The binder covered a patch on a Trm112 family protein from Pseudomonadota, where a helix near the N-terminus and nearby loops presented leucine, isoleucine and proline side chains, bordered by aspartates and glutamates.

Target sequence: MSINADLLDIICCPATRLPLKVMPAEQVQTLNRRIEEGTLVGRDGEKLTEPLTEALVTRDGKLAYPVRDGIPVLLEDSGIVLSQLEDAG

Starting antibody Fv: VH: EVQLVQSGAEVKKPGSSVKVSCKASGGSFSIHFESWVRQAPGQGLEWMGAIFPILDRSNYAQKFQGRVTITADESTSTAYMELSSLRSEDTAVYYCARGGITPYSILYWGQGTLVTVSS VL: NFMLTQPHSVSESPGKTVTISCTRSSGKISSRGVQWYQQRPGSAPTTVIYEGNKRPSGVPDRFSGSIDSSSNSASLTISGLKTEDEADYYCQSIDTRKLRYIFGGGTKLTVL

Predicted structure:
Amino acid sequence: MSINADLLDIICCPATRLPLKVMPAEQVQTLNRRIEEGTLVGRDGEKLTEPLTEALVTRDGKLAYPVRDGIPVLLEDSGIVLSQLEDAG
Amino acid sequence: EVQLVQSGAEVKKPGSSVKVSCKASGGSFSIHFESWVRQAPGQGLEWMGAIFPILDRSNYAQKFQGRVTITADESTSTAYMELSSLRSEDTAVYYCARGGITPYSILYWGQGTLVTVSS
Amino acid sequence: NFMLTQPHSVSESPGKTVTISCTRSSGKISSRGVQWYQQRPGSAPTTVIYEGNKRPSGVPDRFSGSIDSSSNSASLTISGLKTEDEADYYCQSIDTRKLRYIFGGGTKLTVL
């Protein structure tokens, strides 16, 4: 399921109020590999355990939000801090 | 400030359907959802489902899947909840409720609509 | 997918403070995804706390919400109790996996 592009003009990040865009599919797959490894946590400190089909990302590239059944999960605690992907270096 | 005004009380026979309306007026969110919650006599609040008009999505509690339909007419600022195959245990006060989709918090409640199902 | 458990009833004297708990059965309690509703007898519910600790306009500051991650619970605290606070109180959170609303069973507050 995909997010309507017109919706992106209206919604924003609940934590920062920055605009959101659809996360590229390759980056979603990067998140999904970390979910399978059990190494990705949300802002609430909880591991994500279910793979994502779609996500939204802030225009500055720092935070992501899952999309579940076509509904963006725009809850501050559900945010994913993307600097986690840099922990190898 | 948003006001939610619901249609009046109804008496229904088992096996029939009921459709309750909820009209919003006053200030509003630019993006909103309408949730429906019922309360049987002497019981707690039970979530039935919601519609997210801008997302073109509705979502229902598993208990009501197949019996409930929630719709919205944005041109009249009115949401509807239809419950089919009514039984006596569906006797309850039905509330509409509204909030913004960020963060999906209910802020405003309608006055409630009593639906009585009896033979 | 999870349940929210509240005490069935609480009571306290006017002027005192009461705390109503709301414990989540599985998964971590959301720090900002918990709402509290007041329902006086014969009336529709009204929202008294949203996003864990925020008050809608018109709700007095003696109502406050909090989260305790160690007990996996949210709390509604009402200080300076008044007789008009006698009501049923419901907590509510969201199952983010399916975006479904989960209500607690409700707590009857008696002000004696």

The prefixes H: and L: mark the binder's heavy and light chains, each numbered sequentially, and residues without a prefix belong to the target. At the start, the heavy chain lay over hydrophobic residues such as Ile10, Ile11, Ile71 and Leu74, while CDR-L1 met the acidic Glu46, Glu76 and Asp77. All structures and binding changes here were predicted by computation, and none was measured. Each variant was built on and compared with the current lead, initially the starting design.

## Variant 1: H:103 and H:104

Changing H:Pro103 to Gly and H:Tyr104 to Arg in CDR-H3 made predicted affinity far lower. The proline had rested on Leu75, while the tyrosine lay against Ile71 and hydrogen-bonded to the Pro72 backbone. The variant could not be placed reliably on the target, so its new contacts were unknown.

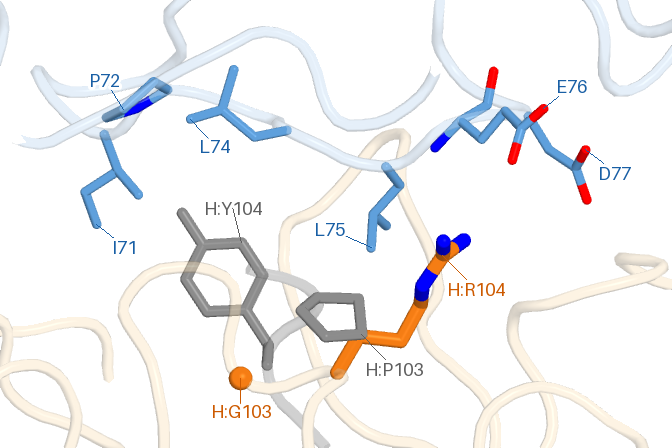
H:Pro103 to Gly and H:Tyr104 to Arg near Ile71, Pro72 and Leu75, with old side chains gray, new ones orange and target residues blue. Dashes in these pictures mark polar contacts in a single prediction; only those that persist from model to model count as bonds in the text.

## Variant 2: H:102 and H:104

With H:Thr102 to Val and H:Tyr104 to Arg, predicted affinity was far lower. The threonine had touched Pro14 and Leu74, and no dependable model showed what valine did there. Suspicion fell on the replacement shared with variant 1, which put a charge where an aromatic ring had met hydrophobic surface.

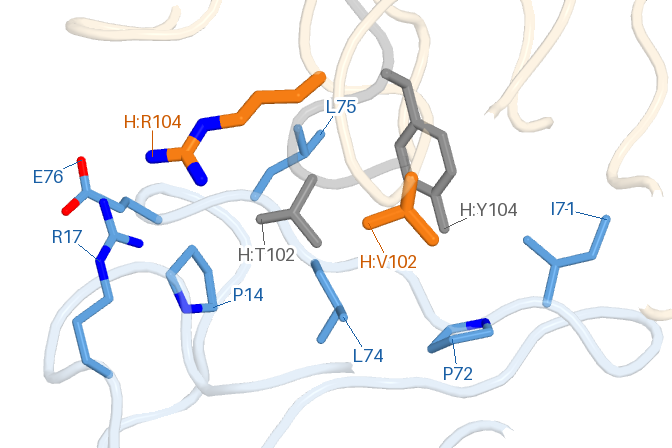
H:Thr102 to Val and H:Tyr104 to Arg beside Pro14, Ile71, Pro72 and Leu74.

## Variant 3: H:101 and H:102

H:Ile101 to Leu with H:Thr102 to Val gave higher predicted affinity, and this became the current lead. Leucine lost the contact with Ile11, and valine kept Leu74 but not Pro14. Elsewhere, L:Lys28 gained a hydrogen bond to the Asp44 backbone. These contacts did not readily explain the gain, although trading threonine's hydroxyl for a methyl group plausibly suited the nonpolar surroundings.

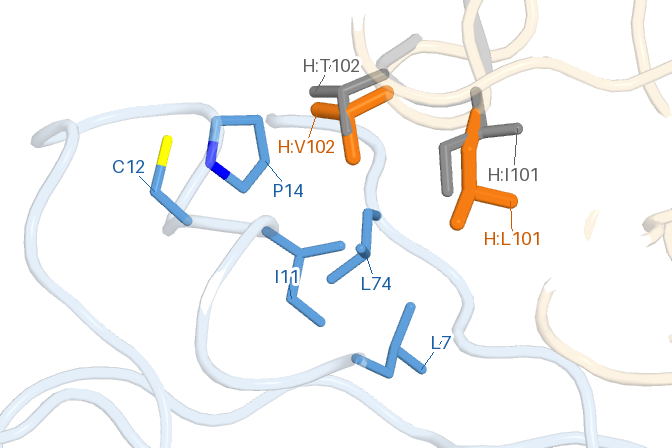
H:Ile101 to Leu and H:Thr102 to Val with Ile11, Pro14 and Leu74.

## Variant 4: H:103 and H:104

On the new background, H:Pro103 to Gly and H:Tyr104 to Arg led to much lower predicted affinity. In the current lead, proline only grazed Leu74 and Leu75, whereas tyrosine bonded to the Pro72 backbone and leaned on Leu75. As in variant 1, the resulting binding geometry was uncertain.

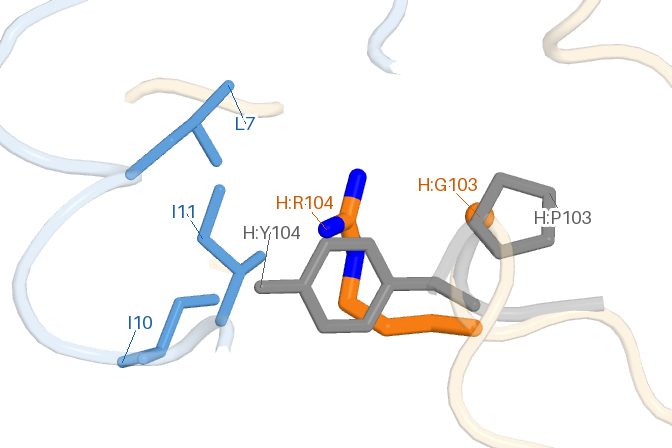
H:Pro103 to Gly and H:Tyr104 to Arg near Leu7, Ile10 and Ile11, with the old binder overlaid on the new pose.

## Variant 5: H:104 and L:32

H:Tyr104 to Arg was paired with L:Arg32 to Lys, and predicted affinity came out far lower. L:Arg32 had formed a salt bridge with Glu76 and, through its backbone, a hydrogen bond with Asp77. No trustworthy complex emerged, but the recurring arginine at H:104 was the likelier cause.

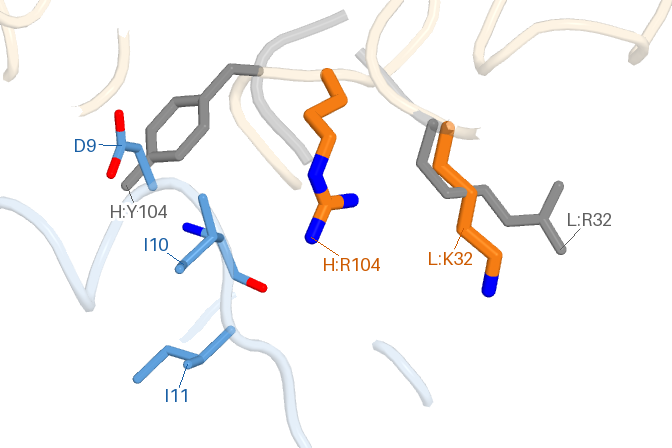
H:Tyr104 to Arg and L:Arg32 to Lys with Asp9, Ile10 and Ile11, the old binder overlaid on the new pose.

## Variant 6: H:100 and L:32

H:Gly100 to Thr and L:Arg32 to Lys left predicted affinity about the same, and neither was kept. H:100 made no lasting target contact in either form. Lysine retained the backbone bond to Asp77 and lay against Glu76 without the salt bridge. Its apparent tolerance here pointed further to H:Arg104 as the problem in variant 5.

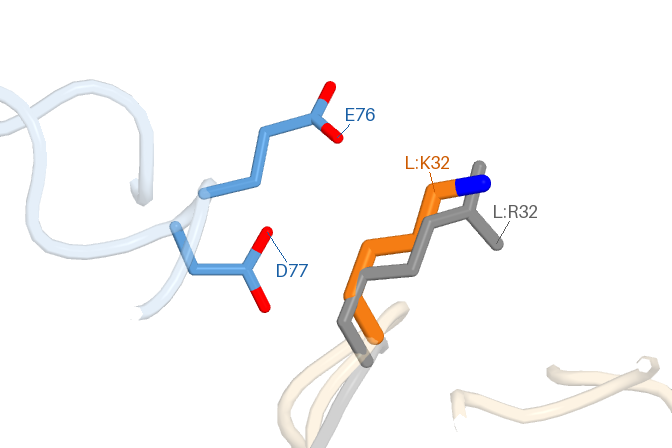
L:Arg32 to Lys beside Glu76 and Asp77.

## Variant 7: H:104 and L:99

After H:Tyr104 to Arg and L:Leu99 to Ile, predicted affinity was lower. Arginine gave up the Pro72 hydrogen bond and the Leu75 contact, and merely brushed Pro14 and Leu74. In CDR-L3, isoleucine kept leucine's contact with Ile71 and added Arg68, apparently too little to compensate.

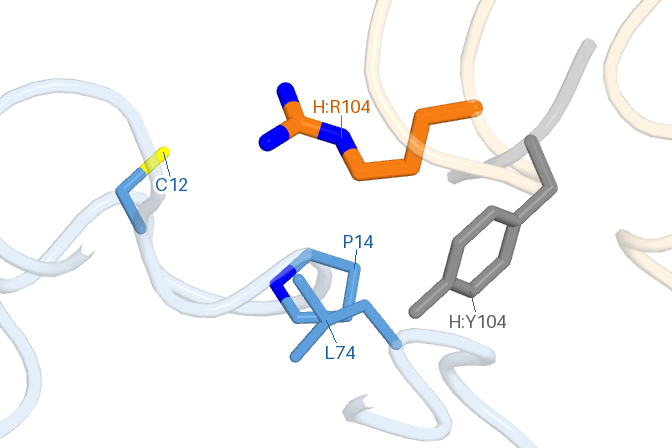
H:Tyr104 to Arg near Cys12, Pro14 and Leu74, with the old binder overlaid on the new pose.

## Variant 8: H:103 and L:30

Combining H:Pro103 to Gly with L:Ser30 to Gly made predicted affinity far higher, and both entered the current lead. Where proline had skimmed the surface, H:Gly103 formed a backbone-to-backbone hydrogen bond with Leu74. Its neighbours also settled in, H:Leu101 against Ile11 and H:Val102 against Ile11 and Cys12. L:Gly30 lost serine's hydrogen bond to Asp77.

Proline lacks an amide hydrogen and restricts the backbone, so its removal probably let CDR-H3 fit more closely, though the two replacements were not separated. In variants 1 and 4, H:Arg104 may have masked that benefit.

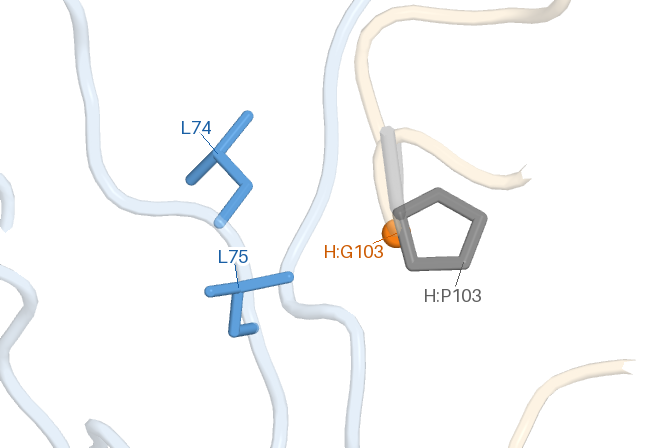
H:Pro103 to Gly beside Leu74 and Leu75.

## Variant 9: L:32 and L:96

L:Arg32 to Glu and L:Thr96 to Tyr lowered predicted affinity. Glutamate lost both the Glu76 salt bridge and the backbone bond to Asp77, and only grazed Leu75. Tyrosine sat on Leu75 as threonine had. Bringing a negative charge to an acidic edge was the more plausible liability.

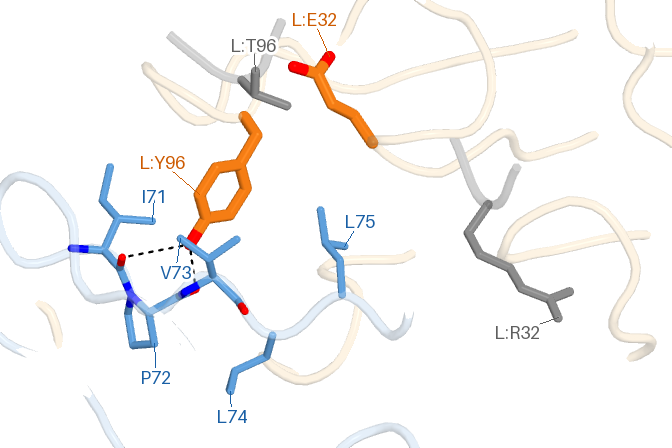
L:Arg32 to Glu and L:Thr96 to Tyr near Val73 and Leu75, with the old binder overlaid on the new pose.

## Variant 10: H:102 and L:33

For H:Val102 to Trp with L:Gly33 to His, predicted affinity was far lower. Valine had nestled among Ile11, Cys12 and Pro14, and the glycine backbone had bonded to Asp77. Either larger side chain could have crowded its site, but the modelled complex was too uncertain to tell.

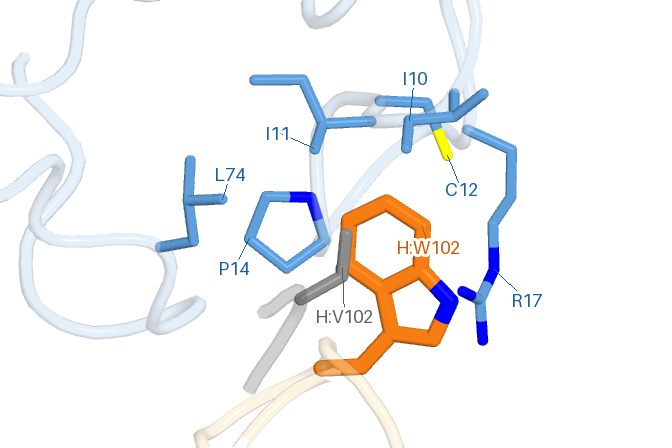
H:Val102 to Trp with Ile11, Cys12 and Pro14.

## Variant 11: H:104 and L:30

With H:Tyr104 to Trp and L:Gly30 to Asn, predicted affinity was essentially unchanged, and the current lead stayed. Tryptophan lacked the Pro72 hydrogen bond but spread over Ile71, Val73 and Leu75. Asparagine, like glycine, scarcely reached Asp77. A broad aromatic face thus seemed able to stand in for tyrosine.

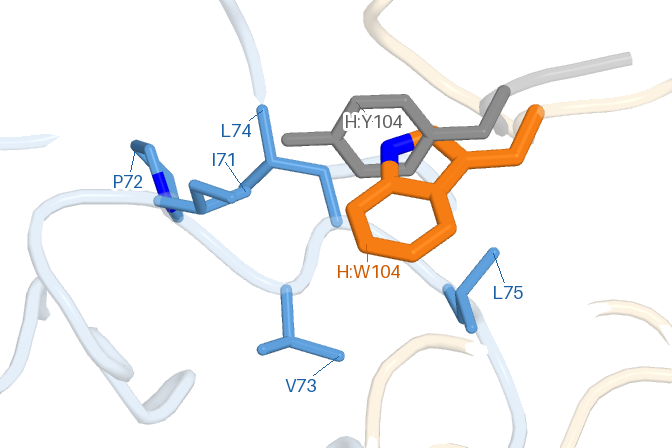
H:Tyr104 to Trp beside Ile71, Pro72, Val73 and Leu75.

## Variant 12: H:102 and H:104

H:Val102 to Ile and H:Tyr104 to Arg produced much lower predicted affinity. Isoleucine held Ile11 and Pro14 but lost Cys12. Arginine lost Leu74, yet this time preserved both the Pro72 hydrogen bond and the Leu75 contact. Together with variant 11, this suggested that an uncharged ring mattered more than the bond, perhaps because burying a charge is costly.

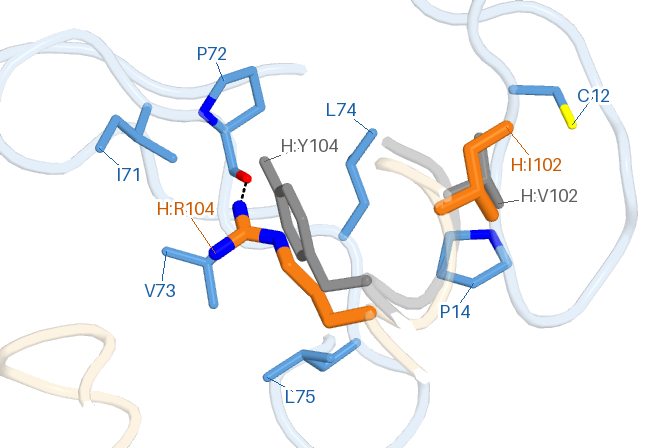
H:Val102 to Ile and H:Tyr104 to Arg with Cys12, Pro14, Pro72 and Leu74.

## Variant 13: H:103 and L:99

Changing H:Gly103 to Gln and L:Leu99 to Thr gave lower predicted affinity. Glutamine kept the Leu74 backbone bond, touched Pro14 and Leu75, and hydrogen-bonded to the Glu76 backbone. However, H:Val102 lost Cys12 and H:Tyr104 lost Leu74, so the added contacts may have come at the neighbours' expense. Threonine still met Ile71, though as a more polar partner than leucine.

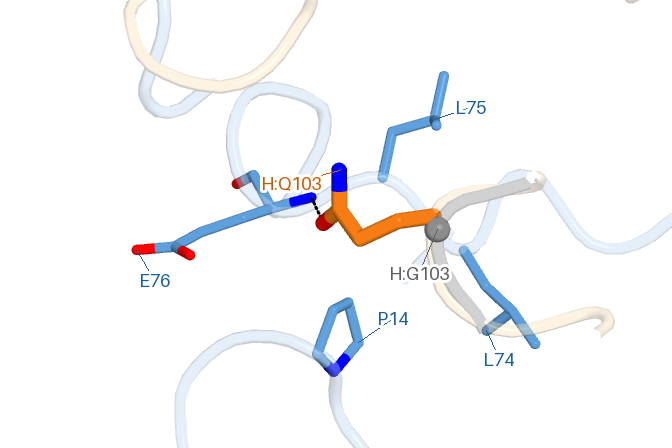
H:Gly103 to Gln among Pro14, Leu74, Leu75 and Glu76.

## Variant 14: H:54 and L:32

H:Ile54 to Trp came with L:Arg32 to His, and predicted affinity was lower. In CDR-H2, tryptophan kept Ile10 and added Asp6. Histidine hydrogen-bonded to Asp77 but made no salt bridge with Glu76, and L:Ser31 lost its side-chain bond to Asp77. Since lysine had shed that salt bridge at little apparent cost, the rearranged bonds or the bulky tryptophan may have mattered more.

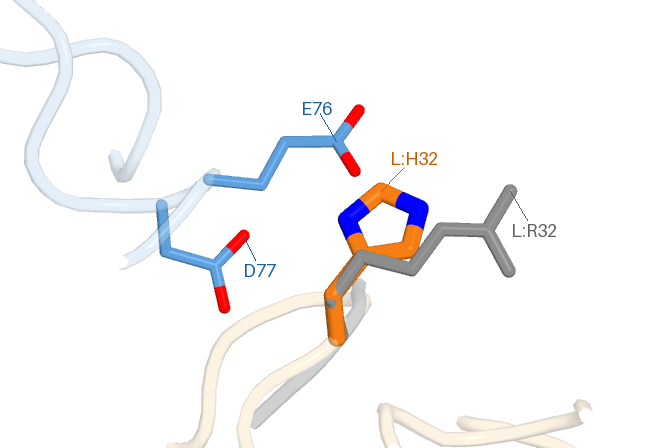
L:Arg32 to His beside Glu76 and Asp77.

## Variant 15: H:103 and H:104

H:Gly103 to Pro plus H:Tyr104 to Phe sent predicted affinity far lower. Proline lost the Leu74 backbone bond and made no stable contact, while H:Val102 left Cys12. Phenylalanine lay along the stretch from Ile71 to Leu75, without a hydroxyl to bond to Pro72. The result fitted a reversal of the gain in variant 8, although phenylalanine could have contributed.

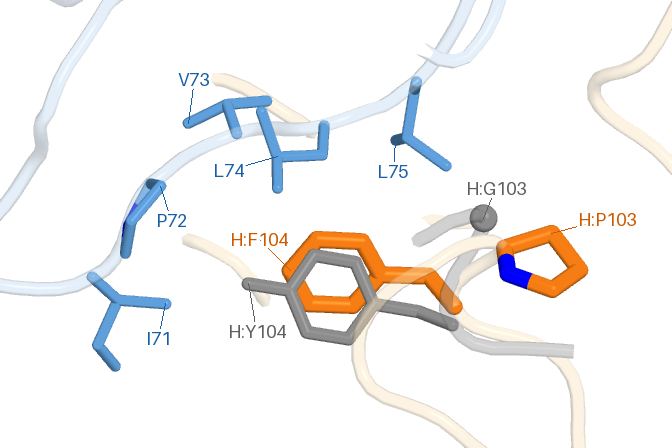
H:Gly103 to Pro and H:Tyr104 to Phe along Ile71 through Leu75.

## Variant 16: H:103 and L:27

Following H:Gly103 to Ser and L:Gly27 to Leu, predicted affinity was far lower. Serine preserved the Leu74 bond, and L:27 remained in marginal contact with Glu46. H:Val102 again lost Cys12, but the contacts hardly accounted for so large a drop. Either glycine may have allowed a backbone shape unfavorable for other residues.

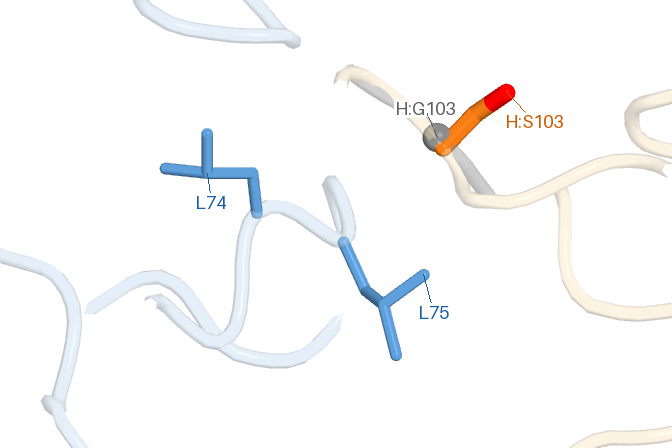
H:Gly103 to Ser next to Leu74 and Leu75.

## Variant 17: H:101 and L:28

H:Leu101 to Ile and L:Lys28 to Ser yielded higher predicted affinity, and both were carried into the current lead. The restored isoleucine touched Ile11 as leucine had. Serine kept lysine's packing and backbone bond with Glu46, and added a hydrogen bond to the Asp44 backbone. A short polar side chain may have fitted this edge better, though its share of the gain was not isolated.

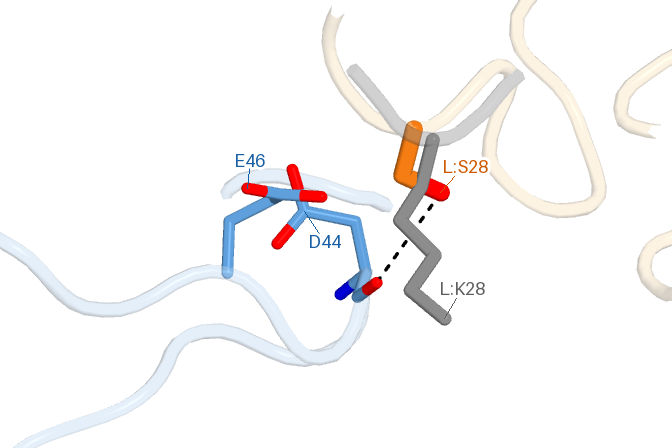
L:Lys28 to Ser beside Asp44 and Glu46.

## Variant 18: H:101 and H:102

With H:Ile101 to Trp and H:Val102 to Leu, predicted affinity was much lower. Tryptophan extended beyond Ile11 to Leu7 and Ile10, leucine exchanged Ile11 for Arg17, and H:Tyr104 lost Leu75. The extra bulk probably shifted the loop from its close fit, despite the new hydrophobic contacts.

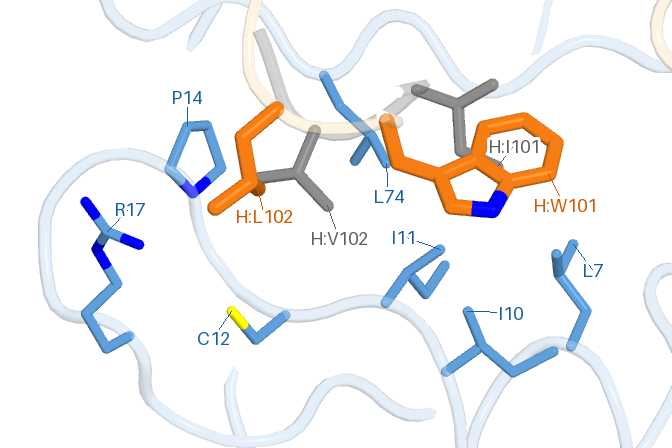
H:Ile101 to Trp and H:Val102 to Leu with Leu7, Ile10, Ile11, Pro14 and Arg17.

## The final design

Variant 17 was the best overall, with a confidently modelled interface and far higher predicted affinity than the start. It carried H:Thr102 to Val, H:Pro103 to Gly, L:Lys28 to Ser and L:Ser30 to Gly, with H:101 back at isoleucine.

Final sequence: VH: EVQLVQSGAEVKKPGSSVKVSCKASGGSFSIHFESWVRQAPGQGLEWMGAIFPILDRSNYAQKFQGRVTITADESTSTAYMELSSLRSEDTAVYYCARGGIVGYSILYWGQGTLVTVSS VL: NFMLTQPHSVSESPGKTVTISCTRSSGSIGSRGVQWYQQRPGSAPTTVIYEGNKRPSGVPDRFSGSIDSSSNSASLTISGLKTEDEADYYCQSIDTRKLRYIFGGGTKLTVL

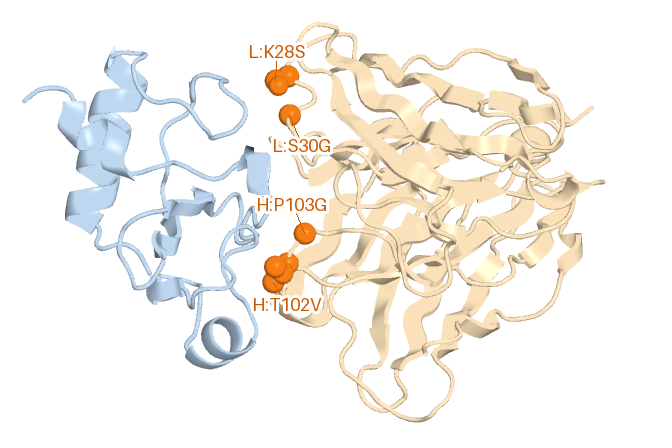
The whole final complex, with the target pale blue, the binder pale orange and side chains that differ from the start as orange spheres.

## What the predictions favored

The predictions favored a compact, uncharged CDR-H3 on the hydrophobic patch. H:Ile101 met Ile11, the small H:Val102 fitted among Ile11, Cys12 and Pro14, and H:Gly103 paired with the Leu74 backbone. H:104 fared best as tyrosine, with tryptophan apparently comparable. Hydrophobic H:Phe52, H:Ile54, H:Leu55 and L:Leu99 together covered Leu7, Ile10 and Ile71, though none was varied alone.

At the acidic edge, the favored design offered hydrogen bonds and a positive charge: L:Ser28 for Asp44 and Glu46, the backbone of L:31 to L:33 for Asp77, and L:Arg32 for Glu76, where lysine also seemed acceptable.

Because replacements came in pairs, individual effects remained inferences. The clearest thing to avoid was arginine at H:104, which always accompanied lower predicted affinity. The predictions also argued against replacing H:Gly103, enlarging H:102 beyond valine, and placing an acid at L:32.